Engineer: The target is a YheU family protein from Bdellovibrio, possibly just one domain of it. Its helices, strands and loops mix oily side chains with polar groups, so how can a nanobody bury the first without stranding the second?

Target: MASEKRIALTNFVEIPMTALSDSILSGFIESFVRHHYPSSSESILIQKAIEVRTEIQNKELLIYFDLSDDTVHLIRAAKAYKKAL

Starting nanobody: EVQLVESGGGLVQAGGSLRLSCAASGFTVRNDHMTWYRQAPGKEREWVAAIDDDNTINYADSVKGRFTISRDNSKNTVYLQMNSLKPEDTAVYYCNVLRLLSGGRFTAYWGQGTQVTVSS

The two are predicted to dock like this:
């Protein structure tokens, strides 16, 4: 209960992957996987990057711009919610 | 200092056309990922169109075939040509640049927006 954190999206803007060039998206994914798997080999990092790209394509991971601090986040869709109407 | 200033919004009849401009300073639009977003009253801000540093262009499905994004490097300006406008295109339109920071972080810069109102 307390360990699972949902993320409210009321001040976020989704950036669809089609809004990003392949070079920018690849750079973002590479940075993300290196941050989250810092001790992994290059071959593992490449495989993780392919998985992350697939998860973004399948909308399992979402790219959001945070309007409150001008930063960009990769957020798992299962943890994200929007305030009910 | 990065600054984006949108202009060209206004009131137009359905079926009409407008051309929005995004004048940039503090960077060269030729080298960055430039994007238009829009926000209708009571709606989330949504992506509309993007032009990349290699001139790759993408559109949201709702505007494809009606809107054209372009870049004029001599004026450091990005444009959004909006044709066949519909009342559902009514929104504040925002220009955006996405910047890659060291350490692999991204940040975005926004203009203050320009209002587009399409009457039926």
């Amino acid at each position: 209960m307390a360990s699972e954190k949902r993320i409210a999206l009321t001040n976020f803007v989704e950036i669809p992957m089609t809004a990003l060039s392949d070079s920018i998206l690849s750079g973002f994914i590479e940075s993300f996987v290196r941050h989250h798997y810092p001790s992994s080999s290059e071959s593992i990092l490449i495989q993780k990057a392919i998985e992350v790209r697939t998860e973004i394509q399948n909308k399992e991971l979402l790219i959001y711009f945070d309007l409150s601090d001008d930063t960009v986040h990769l957020i798992r869709a299962a943890k994200a919610y929007k305030k009910a109407l | 200092e990065v600054q984006l200033v949108e202009s060209g919004g206004g009131l137009v009849q359905a079926g009409g056309s407008l051309r929005l401009s995004c004048a940039a300073s503090g960077f060269t639009v030729r080298n960055d990922h430039m994007t238009w977003y829009r926000q209708a009253p009571g709606k989330e801000r949504e992506w509309v169109a993007a032009i990349d540093d290699d001139n790759t262009i993408n559109y949201a499905d709702s505007v494809k075939g009606r809107f054209t994004i372009s870049r004029d490097n001599s004026k450091n300006t990005v444009y959004l040509q909006m044709n066949s406008l519909k009342p559902e295109d009514t929104a504040v339109y925002y220009c955006n640049v996405l910047r890659l920071l060291s350490g692999g972080r991204f940040t975005a810069y926004w203009g203050q927006g320009t209002q587009v109102t399409v009457s039926s």

Analyst: Every structure and outcome here is computed, and none is measured. Numbering runs sequentially along each chain, without an antibody scheme. Each design is compared with the parent sequence, the best so far, and substitutions are always in the nanobody.

Engineer: What about phenylalanine 106 to isoleucine with threonine 107 to arginine, in CDR3?

Analyst: The start has no reliable pose, so neither has known partners. The design underperforms in silico and also lacks a pose, leaving no contacts to explain why.

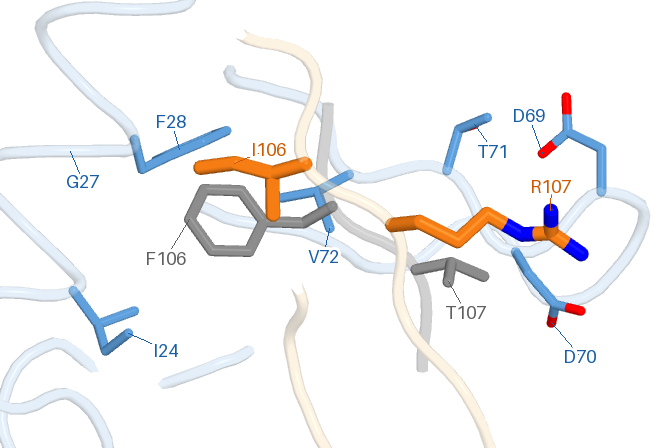
Phenylalanine 106 to isoleucine and threonine 107 to arginine near target Phe28 and Asp70, with old side chains gray, new ones orange and target residues blue. The close-ups each come from a single predicted structure, whose polar contacts are dashed; the description keeps to bonds found in a majority of the models.

Engineer: Alanine 50 to proline in CDR2, with arginine 105 to glycine in CDR3?

Analyst: Again the old contacts are unknown. This underperforms in silico, and its placement stays uncertain.

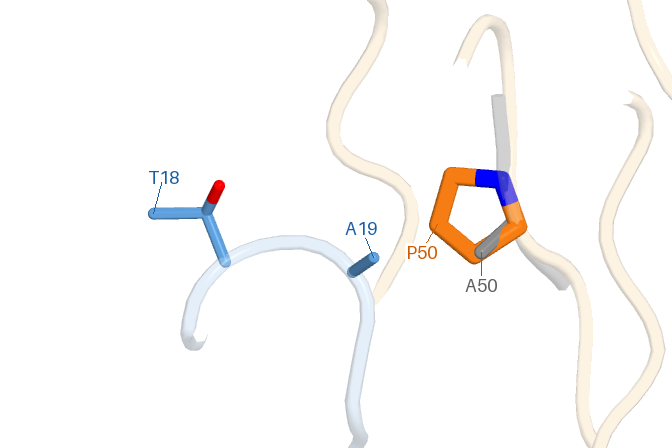
Alanine 50 to proline, with target Thr18 and Ala19.

Engineer: Aspartate 52 to asparagine in CDR2, with alanine 108 to arginine in CDR3?

Analyst: Neither has an established partner. The pair underperforms in silico, still without a dependable pose.

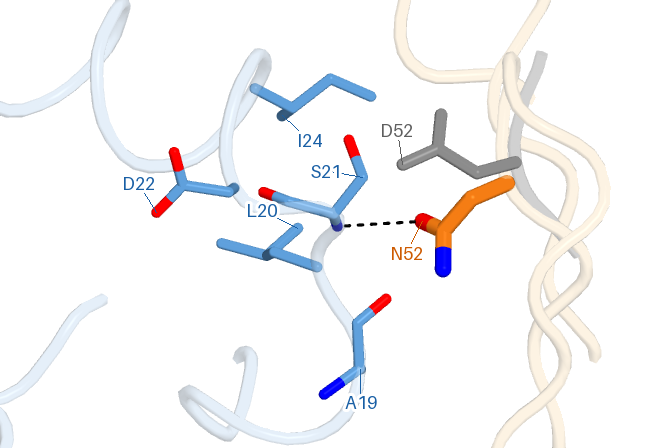
Aspartate 52 to asparagine, with target Ala19, Leu20 and Ser21.

Engineer: And aspartate 52 to phenylalanine with phenylalanine 106 to tryptophan?

Analyst: From the same unplaced start, this outperforms in silico by a wide margin and becomes the parent sequence. Phe52 lies against target Ala19, Leu20 and Ser21. Trp106 meets target Ile24, Gly27, Phe28 and Val72 and hydrogen-bonds to Ser31. The rings plausibly bury separate nonpolar patches, though neither earns the credit alone.

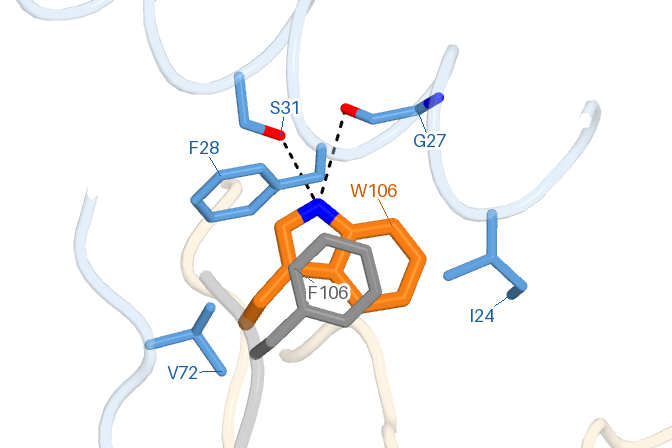
Phenylalanine 106 to tryptophan, with target Ile24, Gly27, Phe28, Ser31 and Val72.

Engineer: Phenylalanine 52 to isoleucine, with glycine 104 to threonine in CDR3?

Analyst: Phe52 covers target Ala19 through Ser21, and the Gly104 backbone hydrogen-bonds to target Ser31. The design underperforms in silico. Ile52 keeps the same partners, but Thr104 merely rests on Ser31, so the lost bond may matter.

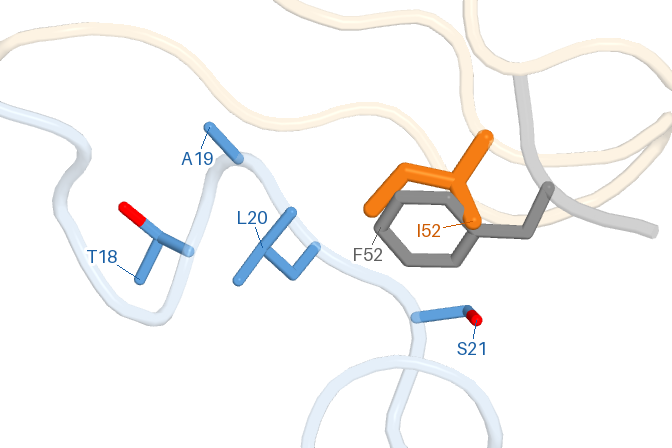
Phenylalanine 52 to isoleucine, with target Thr18 through Ser21.

Engineer: Histidine 33 to isoleucine in CDR1, with alanine 50 to glutamate?

Analyst: His33 bonds to the target's Ala19 backbone and touches Leu20 and Ile24, while Ala50 sits against Ala19. This underperforms badly in silico, and no reliable pose remains. Isoleucine cannot make that bond, and glutamate may bury a charge.

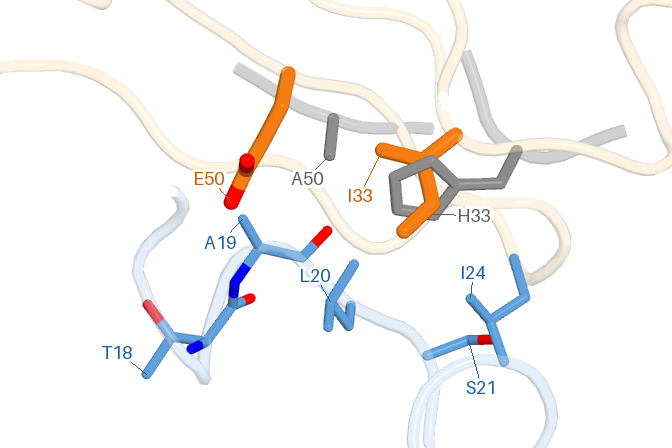
Histidine 33 to isoleucine and alanine 50 to glutamate, with target Ala19, Leu20 and Ile24.

Engineer: Alanine 50 to serine, with threonine 107 to serine?

Analyst: Ala50 touches target Ala19, and Thr107 bonds to the target's Asp70 backbone. The design is level with the parent sequence in silico and is not kept. Ser50 bonds to the Ala19 backbone and Ser107 preserves the Asp70 bond, suggesting that small hydroxyl side chains fit both places.

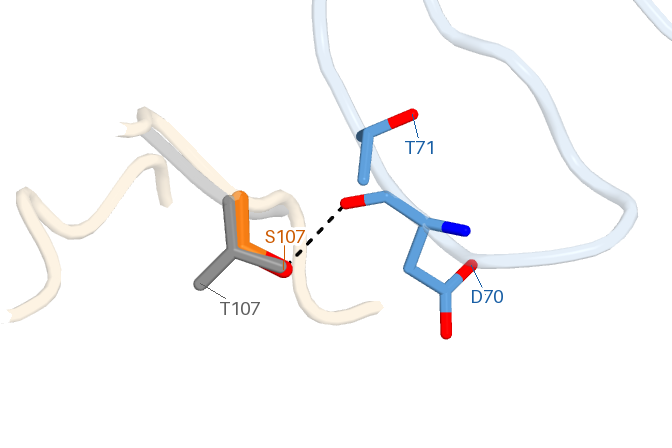
Threonine 107 to serine, with target Asp70 and Thr71.

Engineer: Threonine 35 to isoleucine in CDR1, with alanine 108 to isoleucine?

Analyst: Thr35 grazes target Ala19. Ala108 touches target Phe65 and shares a backbone hydrogen bond with Asp70. In silico, the pair underperforms. Ile35 only brushes Ile15 and Ala19, and Ile108 keeps Phe65 without the bond. Framework Glu44 also loses its salt bridge to target Lys82, so the added bulk may shift the nanobody.

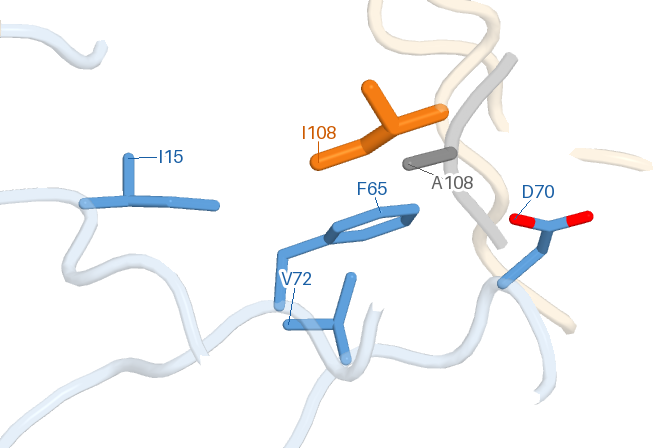
Alanine 108 to isoleucine, with target Ile15, Phe65, Asp70 and Val72.

Engineer: Histidine 33 to asparagine, with phenylalanine 52 to histidine?

Analyst: Both contact the target loop around Ala19 and Leu20. The result is a tie in silico, so the parent sequence stands. Asn33 bonds to the target backbone at Ala19 and Ser21, and His52 at Thr18 and Ser21, while retaining the ring's packing. These bonds may offset reduced nonpolar burial.

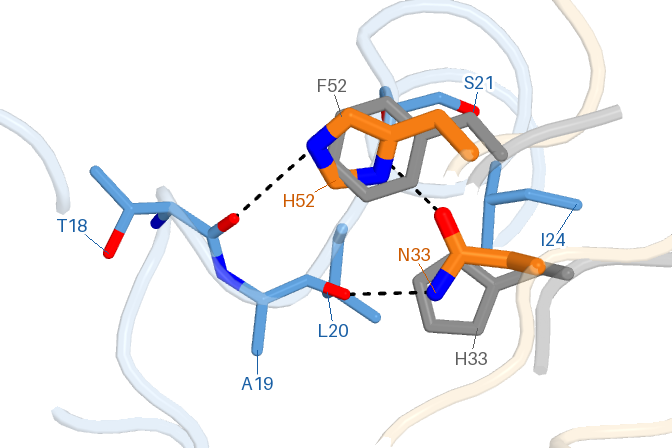
Histidine 33 to asparagine and phenylalanine 52 to histidine, with target Thr18 through Ser21.

Engineer: Asparagine 96 to glycine with glycine 104 to methionine, in CDR3?

Analyst: Asn96 rests on target Phe65, and Gly104 bonds to target Ser31. This one underperforms in silico. Gly96 has no lasting contact, and Met104 lies on target Ser31 and Arg34 without the bond. Either loss could contribute.

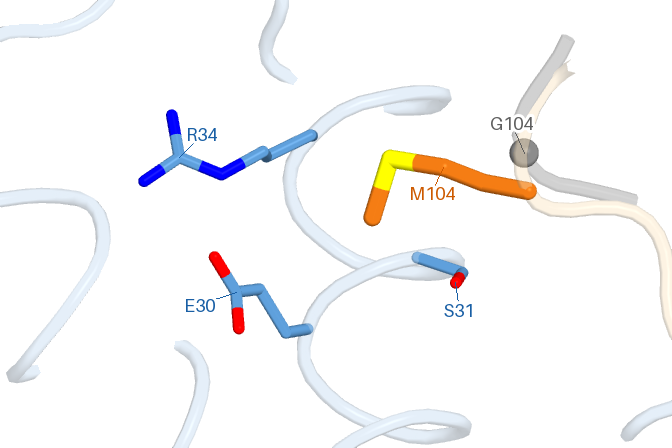
Glycine 104 to methionine, with target Glu30, Ser31 and Arg34.

Engineer: Leucine 100 to glutamine with arginine 105 to phenylalanine, also in CDR3?

Analyst: They only skim target Ser31 and Thr71, respectively. Performance in silico is essentially unchanged, and neither is kept. Gln100 bonds to Ser31 and Phe105 grazes target His35, so both positions seem peripheral.

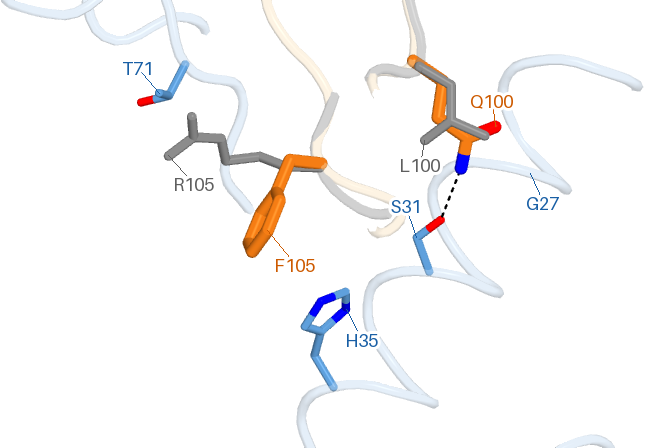
Leucine 100 to glutamine and arginine 105 to phenylalanine, with target Ser31, His35 and Thr71.

Engineer: Tryptophan 106 to phenylalanine, with alanine 108 to leucine?

Analyst: Trp106 spans target Ile24, Gly27, Phe28, Ser31 and Val72, while Ala108 meets Phe65 and Asp70. The design greatly outperforms in silico and becomes the parent sequence. Phe106 now nestles among target Ile15, Leu20, Ile24, Phe28 and Val72, and Leu108 lies on Phe65. The Ser31 and Asp70 bonds from these positions go, but the backbones of nanobody Gly103 and Gly104 bond to target Ser31 and Phe28. The smaller ring probably seats deeper. Yet the start also has Phe106, so it evidently needs support from Phe52, Leu108 or both.

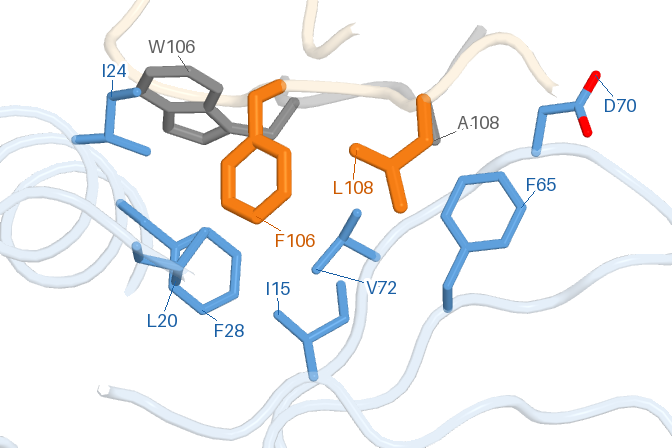
Tryptophan 106 to phenylalanine and alanine 108 to leucine, with target Ile15, Leu20, Phe28 and Phe65.

Engineer: Phenylalanine 106 to leucine, with leucine 108 to isoleucine?

Analyst: Phe106 fills that oily pocket and Leu108 covers target Phe65. Together the substitutions underperform in silico. Ile108 adds target Ile15, but Leu106 reaches only Phe28 and Val72, and Gly104 loses its bond. The pocket is probably underfilled.

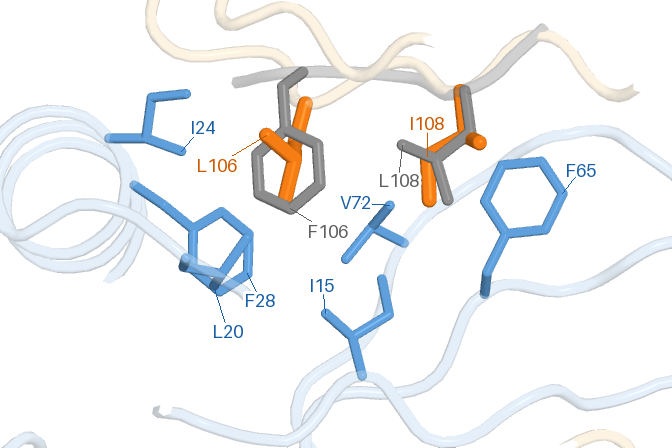
Phenylalanine 106 to leucine and leucine 108 to isoleucine, with target Ile15, Phe28, Phe65 and Val72.

Engineer: Glycine 103 to glutamine, with glycine 104 to leucine?

Analyst: Their backbones bond to target Ser31 and Phe28. The design underperforms sharply in silico. Both bonds vanish, Gln103 finds no steady partner, and Leu104 just leans on Ser31. Side chains may keep this loop from approaching the target helix closely.

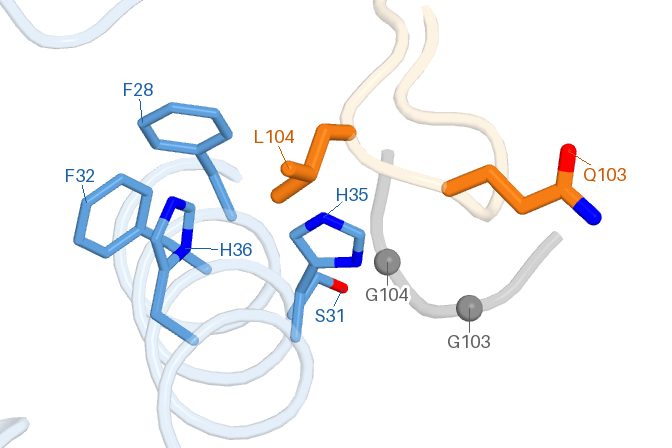
Glycine 103 to glutamine and glycine 104 to leucine near target Phe28 and Ser31, with the old nanobody overlaid on the new pose.

Engineer: Glycine 104 to tyrosine, with threonine 107 to glutamate?

Analyst: The originals bond to the target backbone at Phe28 and Asp70. In silico, this underperforms heavily. Tyr104 rests on target Ser31, Glu107 holds no contact, and both bonds are gone. Crowding at 104 and repulsion between Glu107 and Asp70 are plausible causes.

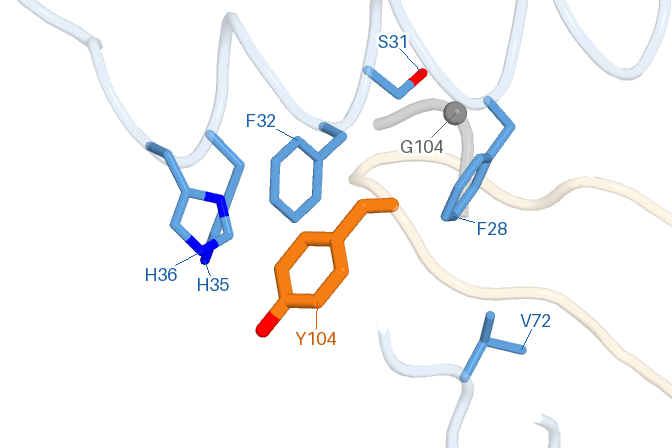
Glycine 104 to tyrosine near target Phe28, Ser31 and Phe32, with the old nanobody overlaid on the new pose.

Engineer: Alanine 50 to valine, with phenylalanine 106 to valine?

Analyst: Ala50 now only brushes target Ala19, and Phe106 occupies the pocket. The pair underperforms by a large margin in silico. Val50 presses on Ala19, whose bond to nanobody His33 disappears, and Val106 retains only target Phe28 and Val72. One site may be crowded and the other left hollow.

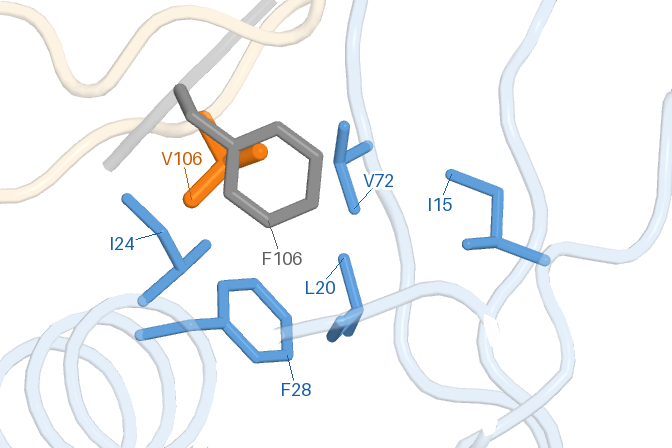
Phenylalanine 106 to valine, with target Ile15, Leu20, Ile24, Phe28 and Val72.

Engineer: Leucine 100 to aspartate, with phenylalanine 106 to tryptophan?

Analyst: Leu100 grazes target Ile24 beside the pocket holding Phe106. This design underperforms severely in silico. Asp100 has no stable partner. Trp106 bonds to target Ser31 and Val72 but leaves Ile15, Leu20 and Ile24, and His33 loses its Ala19 bond. Tryptophan seems to sit less deeply, though the new charge may share the blame.

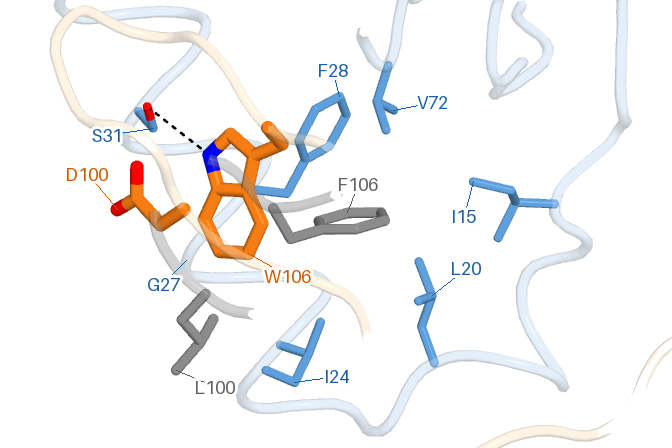
Leucine 100 to aspartate and phenylalanine 106 to tryptophan, with target Ile24, Phe28, Ser31 and Val72.

Engineer: Phenylalanine 106 to glutamine, with threonine 107 to valine?

Analyst: Phe106 is in the pocket, and Thr107 bonds to target Asp70. The combination underperforms strongly in silico. Gln106 touches only target Phe28, Val107 loses contact, and both glycine bonds disappear. An amide likely suits the oily pocket poorly, and valine lacks the bonding hydroxyl.

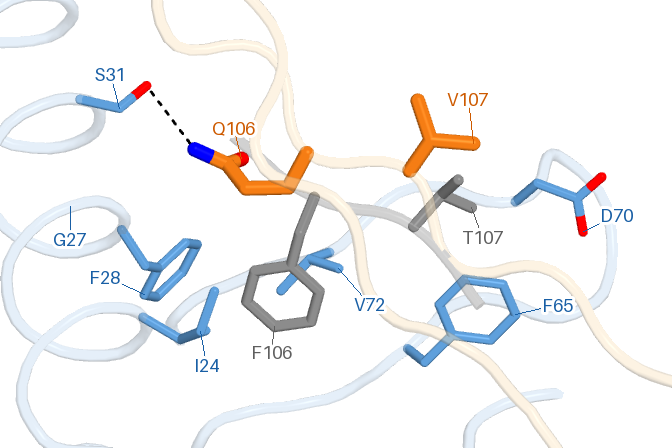
Phenylalanine 106 to glutamine and threonine 107 to valine, with target Phe28, Asp70 and Val72.

Engineer: Which design is best overall?

Analyst: The one carrying aspartate 52 to phenylalanine and alanine 108 to leucine, with Phe106 restored. It far outperforms the start in silico and has a confidently predicted interface.

Final nanobody: EVQLVESGGGLVQAGGSLRLSCAASGFTVRNDHMTWYRQAPGKEREWVAAIFDDNTINYADSVKGRFTISRDNSKNTVYLQMNSLKPEDTAVYYCNVLRLLSGGRFTLYWGQGTQVTVSS

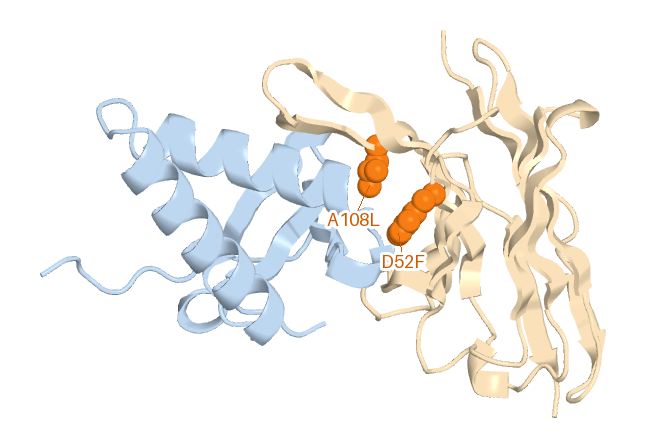
The whole final complex, with the target pale blue, the nanobody pale orange and side chains that differ from the start as orange spheres.

Engineer: So what does this target want from a binder?

Analyst: The substitutions come in pairs, so individual preferences are inferences. The predictions favor phenylalanine at 106, in the pocket of target Ile15, Leu20, Ile24, Phe28 and Val72, with leucine at 108 on Phe65. They favor glycines at 103 and 104 against the target helix, and a small hydroxyl side chain at 107 for the Asp70 backbone. Along the target's Ala19 loop, they favor a ring at 52, a hydrogen-bonding residue at 33 and a small one at 50. Framework Tyr37, Arg45, Trp47 and Trp110 add packing, and Glu44 pairs with target Lys82. The predictions argue against smaller, bulkier or polar replacements for Phe106, side chains at 103 and 104, and acidic residues at 50, 100 or 107.